Scientist: The target is a MIP18 family-like domain-containing protein from Spirochaetales, possibly just one domain of it.

Target sequence: MGQITQEMADKFEAILKRVKEPETELSVSELNLVKRISYSETEKKFIIYMDIAKPRFPCLTCGVVTEQIRNTIERRLREEFIKEFPGYEVETV

Starting minibinder, 74 residues: SSEESKSLAQRMFRKLVERMGREIEEFGLPEEYKEMVEEASRYSPEEQQRHFRRMRRLYRRIMREVRRRRAKAS

The two are predicted to dock like this:
């Protein structure tokens, strides 16, 4: 993994503050949803490690709504990273 | 446990309750909102997931009222 520069760290923080859940407008930053971000200069790739656990109590219908929200947030994160770092691959895990 | 607090639904629910409670008190919104938020704050994790969509709608309603009042306070 490559070293994260201060410029990159500032861009990460800006992205985390502006990516929001669409109905509540709570940001990824407010919800503290990202555990860490790793970077590979040779692979031109970012890996965004999400800090989201699976529900402990299975609920056939409630889980679907939160899965949709999670997928939307992850997609928006990847989109914003691609805008800030053109030419990079971005994966959320 | 920390694993349960990391659930997206639980984390959002907690944040919504905290934010709504703060804004209701700051702007003196009707008592009925305070009662709804206090009831929601006592939900179990299962109840939080079951009522998650309804809580998001309540939040949007409250924040719309807050924005209206904030604009008039300028």
């Amino acid at each position: 993994m490559g070293q994260i520069t201060q410029e990159m760290a500032d861009k990460f923080e800006a992205i985390l503050k502006r990516v929001k859940e669409p109905e509540t407008e709570l940001s990824v930053s407010e919800l503290n949803l990202v555990k860490r971000i790793s970077y590979s200069e040779t692979e031109k790739k970012f890996i965004i490690y999400m800090d989201i656990a699976k529900p402990r109590f299975p609920c056939l219908t409630c889980g679907v709504v939160t899965e949709q929200i999670r997928n939307t947030i992850e997609r928006r994160l990847r989109e914003e990273f691609i805008k800030e770092f053109p030419g990079y691959e971005v994966e959320t895990v | 446990s920390s694993e349960e607090s990391k659930s997206l639904a639980q984390r959002m629910f907690r944040k919504l309750v905290e934010r709504m409670g703060r804004e209701i008190e700051e702007f003196g919104l009707p008592e009925e909102y305070k009662e709804m938020v206090e009831e929601a704050s006592r939900y179990s994790p299962e109840e939080q997931q079951r009522h998650f969509r309804r809580m998001r709608r309540l939040y949007r309603r409250i924040m719309r009222e807050v924005r209206r009042r904030r604009a008039k306070a300028s």

What is the site like?

Colleague: The target offers hydrophobic side chains, including L26, L31, L33 and I69, bordered by acidic E21, E23, E30 and D51. The binder meets them with its N-terminal loop and helices 1 and 3. All structures and binding effects here are computed, not measured. Each round edits the template, meaning the best design so far.

Scientist: What does S7E do in the binder's N-terminal loop?

Colleague: Computed binding goes down sharply, and no reliable pose remains. S7 only grazes the target's A53, so its contacts don't explain the drop.

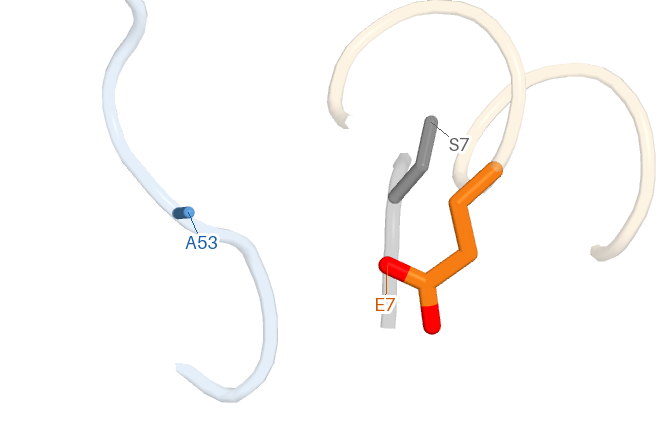
S7E near target A53, with the old side chain gray, the new one orange and target residues blue. Dashes in these pictures mark polar contacts in a single prediction; the text goes by what most predictions agree on, which may be fewer bonds.

Scientist: And S1D with F52E and R67H?

Colleague: That ranks far worse, with an uncertain pose. Binder S1 and R67 have no steady contacts, but F52 in helix 3 rests on target V65, T66 and I69. A charge on that largely nonpolar patch is the likeliest problem.

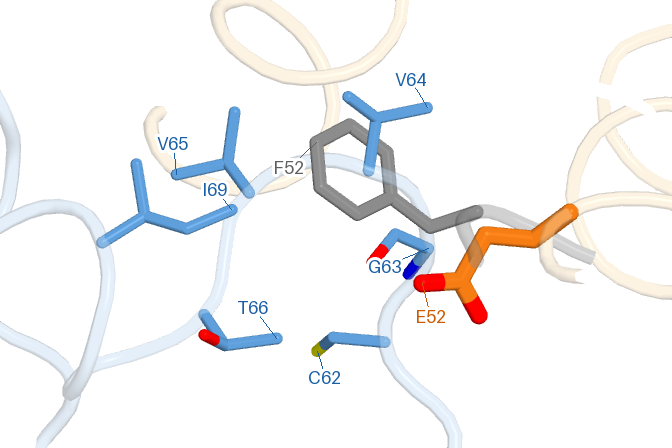
F52E with target V65, T66 and I69.

Scientist: What about Q49L, R50W and R56Q, all in helix 3?

Colleague: The calculation strongly disfavors them and settles on no pose. Binder Q49 touches target C62, which R50 only brushes, while R56 forms salt bridges with target E21 and E23. Glutamine cannot keep those charge pairs, though the other edits may contribute.

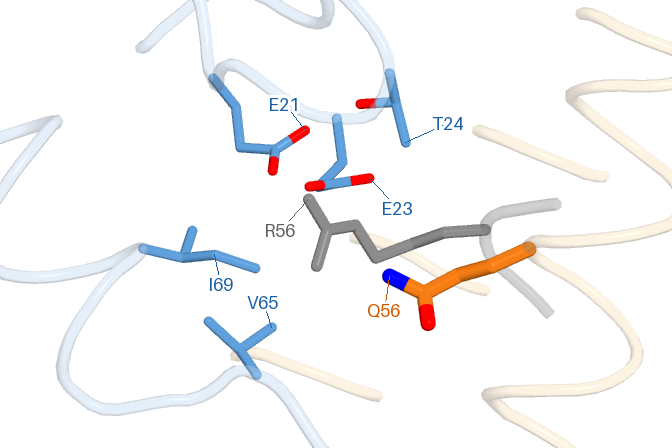
R56Q with target E21, E23 and T24.

Scientist: How do the loop edits E4K, K6M and S7I fare?

Colleague: They come out behind in the prediction, without a dependable pose. In the template, binder E4 lies against target R56, and binder K6 pairs with target D51. The edits put like charges together and remove a salt bridge, either of which could matter.

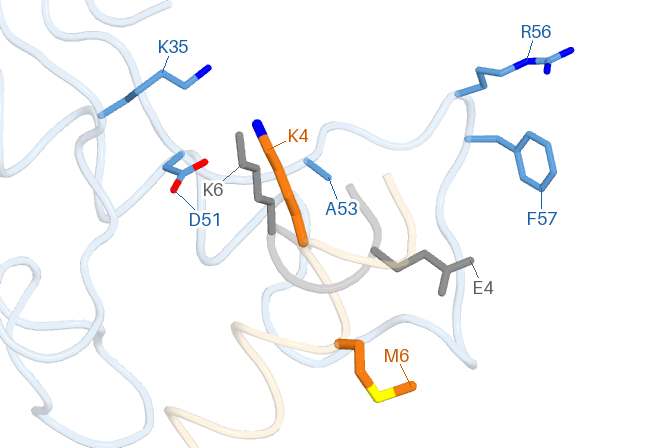
E4K and K6M with target D51, A53 and R56.

Scientist: Suppose we take L8F, F52Y and Y59F.

Colleague: They are predicted to be very harmful, and the pose is unresolved. Binder L8, in helix 1, nestles against target L33, I69 and R70, where a ring may not fit. Binder F52 also gains a hydroxyl, and Y59, beside target T24, loses one, so the cause is unclear.

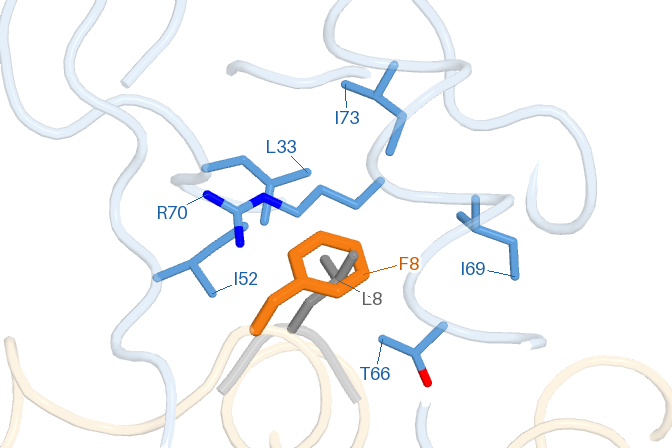
L8F with target L33, I69 and R70.

Scientist: And E3Y, F52A and R53L?

Colleague: Computed binding falls steeply, with no trustworthy pose. Binder E3 gives up the charge that pairs with target R56, while binder R53 has little contact to lose. Alanine removes the F52 ring, which probably leaves target V65, T66 and I69 poorly covered.

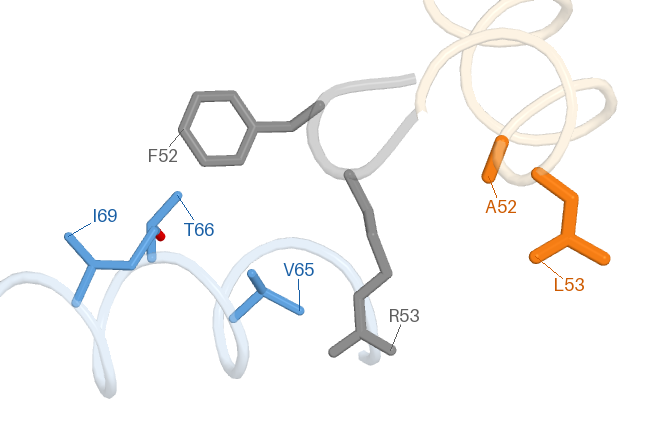
F52A and R53L, laid onto the earlier design's pose, with target V65, T66 and I69.

Scientist: What about S1A alone?

Colleague: It is predicted to be harmless. Neither residue at the binder's tip makes steady contact, and the starting design remains the template.

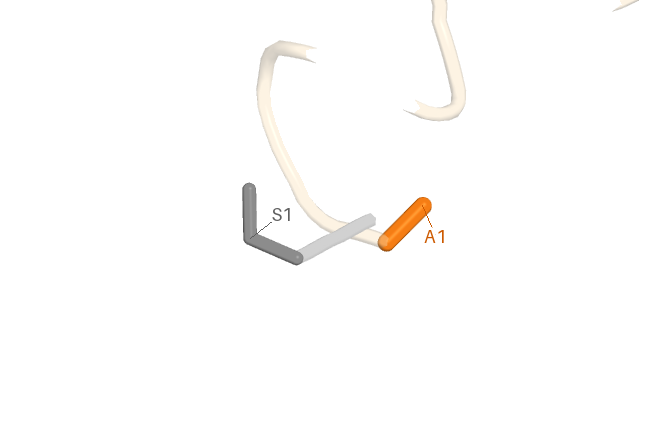
S1A, with the old binder laid onto the new pose and no target residue close enough to draw.

Scientist: And R11K in helix 1?

Colleague: Computed binding goes up greatly, making this the new template. The arginine hydrogen-bonds to the target backbone at L31, N32 and D51. Lysine keeps the last two bonds and adds a salt bridge to D51, while binder Q49 gains contact with target P55. The compact amine seems to suit this cluster of oxygens better than arginine's broad tip.

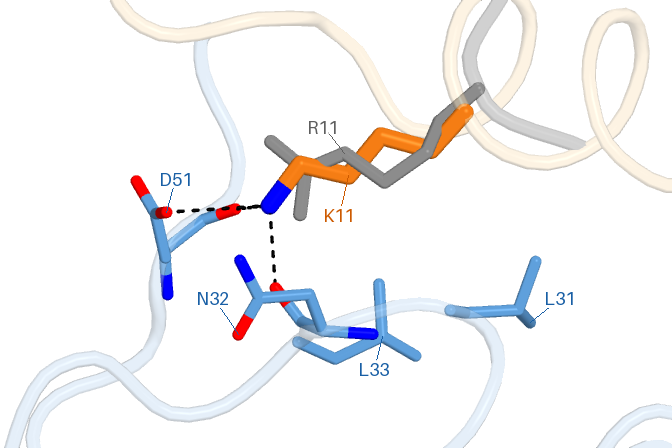
R11K with target L31, N32, L33 and D51.

Scientist: What happens with M12L, R19H and F52Y?

Colleague: The design ranks much worse. Binder L12 no longer reaches target I69, and Y52 loses V65. H19 gives up both the packing on target L26 and the salt bridge to E30, and binder L16 leaves L26 too. The losses are spread out, so no one edit can be blamed.

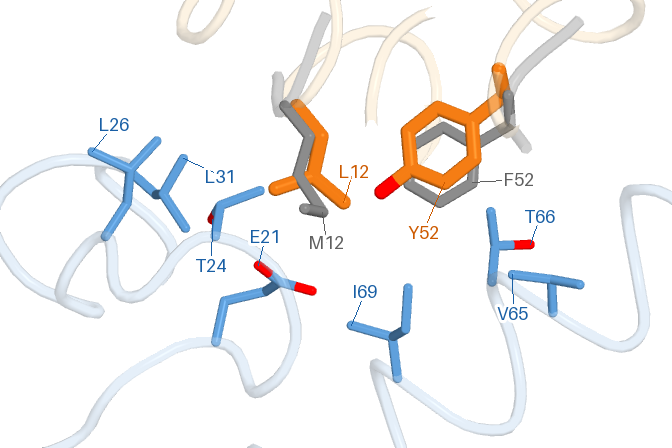
M12L and F52Y with target L31, V65, T66 and I69.

Scientist: How about Q48M, Q49E and R53Q in helix 3?

Colleague: These are favored by the calculation and join the template. Binder position 49 trades target C62 and T66 for packing on F57 and a hydrogen bond to its backbone, keeping P55. Binder M48 makes no steady contact, and Q53 stays on target V65 while F52 leaves it. The new hold on the target loop may help, but it isn't isolated.

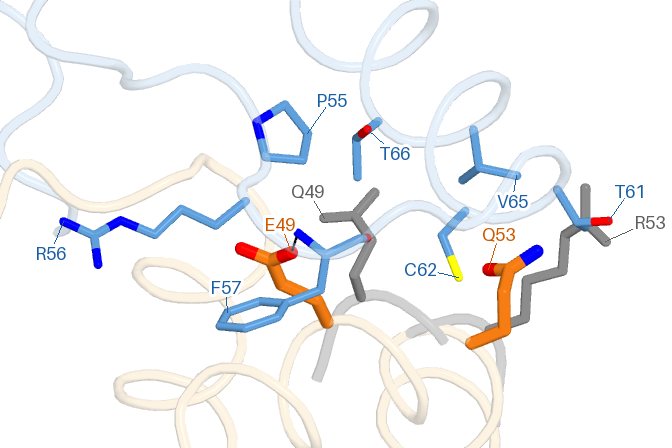
Q49E and R53Q with target P55, F57, C62 and V65.

Scientist: And E3L, A9M and L16M?

Colleague: Computed binding holds about level, so the template stays. Binder M9 reaches target P55 and C62, but M16 loses L26 and F52 loses T66, perhaps cancelling the gain. Binder position 3 has no steady partner either way.

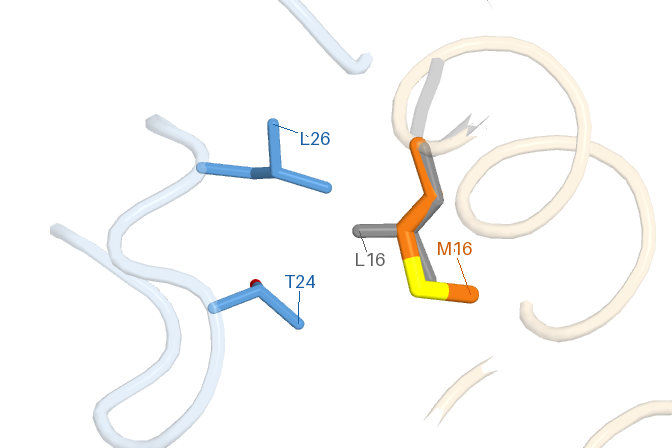
L16M with target T24 and L26.

Scientist: What if E3L comes with S5G and M12L?

Colleague: That ranks about the same and isn't kept. Binder positions 3 and 5 make little or no contact. Binder L12 keeps target E21 and L31 but loses L26 and I69, while F52 shifts from I69 toward C62 and V65. Leucine at 12 seems tolerable, pointing suspicion at its earlier partners, R19H and F52Y.

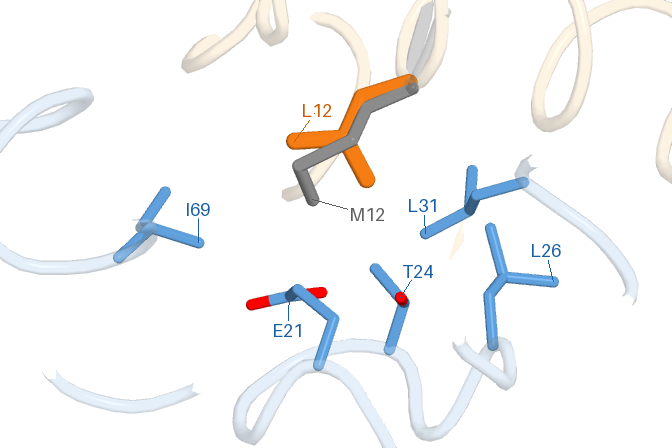
M12L with target E21, L26, L31 and I69.

Scientist: What do K6M, L16V and R56K do?

Colleague: They are predicted to be neutral, leaving the template unchanged. Binder M6 keeps the backbone hydrogen bond to target A53, and the shorter V16 keeps T24 but loses L26. Binder K56 loses target E21 yet still pairs with E23, so that charge pair may be enough.

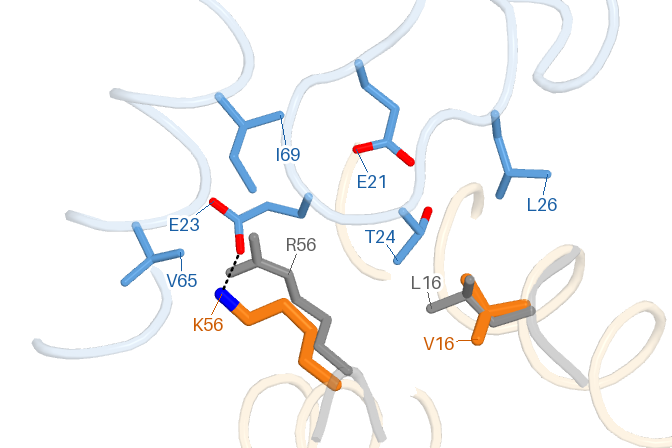
R56K and L16V with target E21, E23, T24 and L26.

Scientist: And K11R, R19K and E46K?

Colleague: Computed binding goes down. Arginine at binder position 11 lacks the salt bridge to target D51, consistent with the earlier preference for lysine, although binder K6 picks one up. Binder K19 keeps target E30 but loses a hydrogen bond to T24's backbone. Binder positions 46 and 49 both let go of target F57, which may add to the cost.

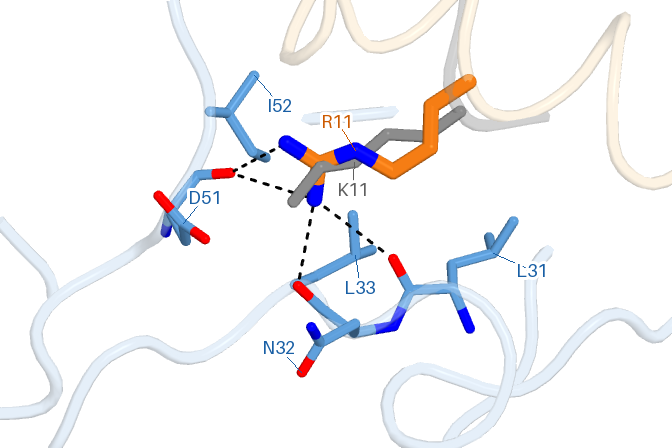
K11R with target L31, N32 and D51.

Scientist: How do S5G, K6L and Y59H compare?

Colleague: They come out ahead in the prediction and are carried forward. Binder G5 still only brushes target A53, and L6 keeps the backbone bond to it. Binder H59 stays on target T24 without tyrosine's hydrogen bond. Binder K11 gains target L31, while R19 loses its bridge to E30. These contacts don't clearly explain the gain.

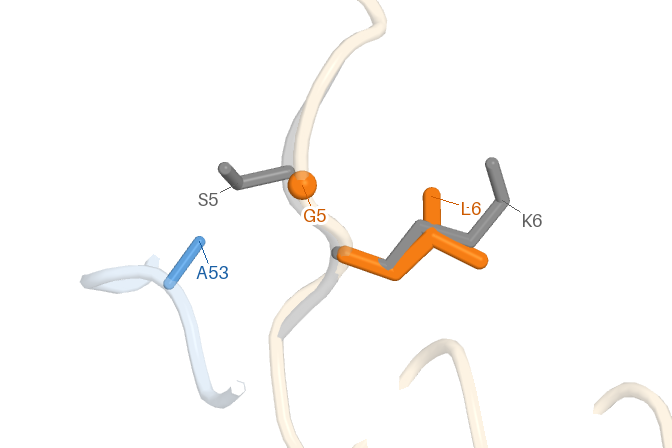
K6L and S5G with target A53.

Scientist: What about L8F, R19H and E49D?

Colleague: They are heavily disfavored by the calculation, and no clear pose emerges. A ring at binder position 8 may crowd target L33, I52, I69 and R70. The shorter H19 and D49 may fall short of target L26 and F57, respectively. L8F and R19H each recur in poorly ranked designs, but never alone.

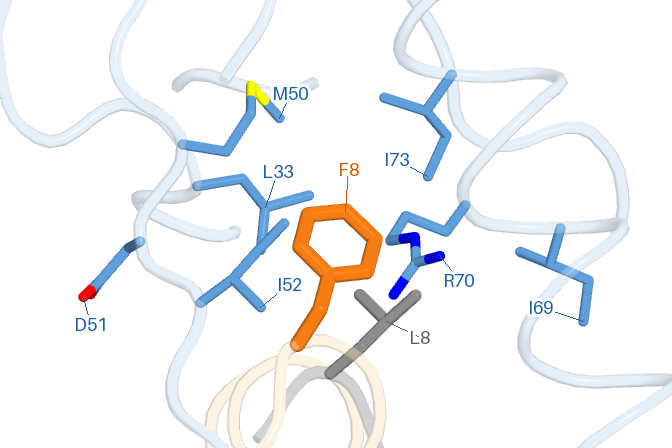
L8F with target L33, I52, I69 and R70.

Scientist: And E3L with E4R and R69A?

Colleague: The set is predicted to be helpful and becomes the template. Binder position 3 goes from grazing target R56 to packing on L31 and N32. Binder R4 only skims target N32 and D51, A69 has no steady contact, and L8 loses target I52. Since L3 found no partner in earlier rounds, replacing the acid at position 4 may let the loop settle near this acidic edge.

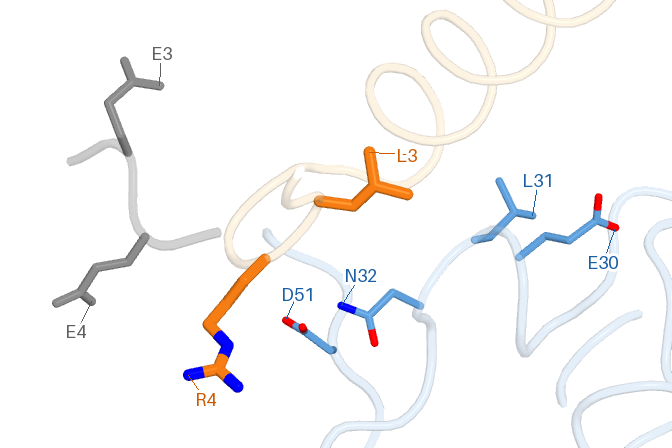
E3L and E4R, with the old binder laid onto the new pose, near target L31, N32 and D51.

Scientist: What comes of L6V, P45Y and R56N?

Colleague: The design falls far behind in the prediction. Binder V6 keeps the bond to target A53, and Y45, like proline, hardly meets F57. Binder N56 loses the salt bridge to target E23, and L3 comes off L31 and N32. The lost charge is a plausible cause, since the design with lysine there held level and the one with glutamine dropped.

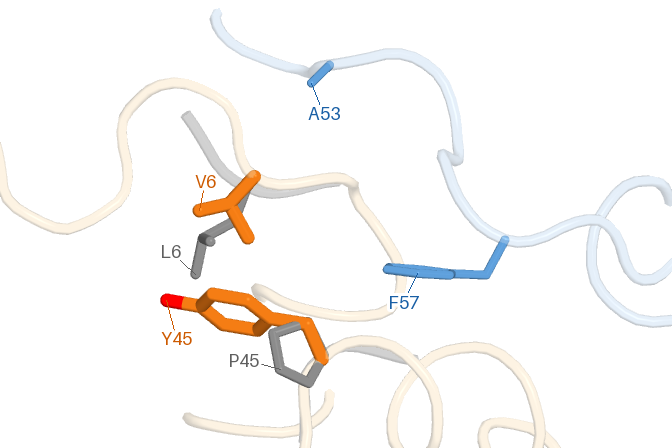
L6V and P45Y with target A53 and F57.

Scientist: Which design is best overall?

Colleague: The template completed by E3L, E4R and R69A. It also carries S5G, K6L, R11K, Q48M, Q49E, R53Q and Y59H, and ranks far better than the start, with a confidently predicted interface.

Final sequence: SSLRGLSLAQKMFRKLVERMGREIEEFGLPEEYKEMVEEASRYSPEEMERHFQRMRRLHRRIMREVRRARAKAS

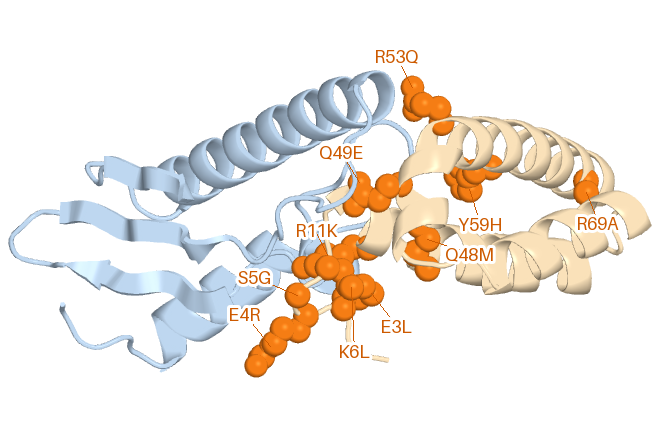
The final complex, target pale blue and binder pale orange, with side chains that differ from the start as orange spheres.

Scientist: So what does this target want from a binder?

Colleague: The predictions most clearly favor lysine at binder position 11, engaging target D51 and the nearby backbone. The other preferences rest on combined edits. They favor binder L8 and F52 around target T66 and I69, methionine or leucine at 12 against L31, and a long basic residue at 19 over L26. A positive charge at binder position 56 suits target E23, as does R60.

At the edges, they favor binder E46 and E49 on target F57 and L3 on L31. Binder position 6 bonds to target A53 through its backbone and accepts several side chains. The calculation argues against glutamate at binder position 7 and, less conclusively, against a ring at 8, histidine at 19, a neutral residue at 56, and glutamate, alanine or tyrosine at 52.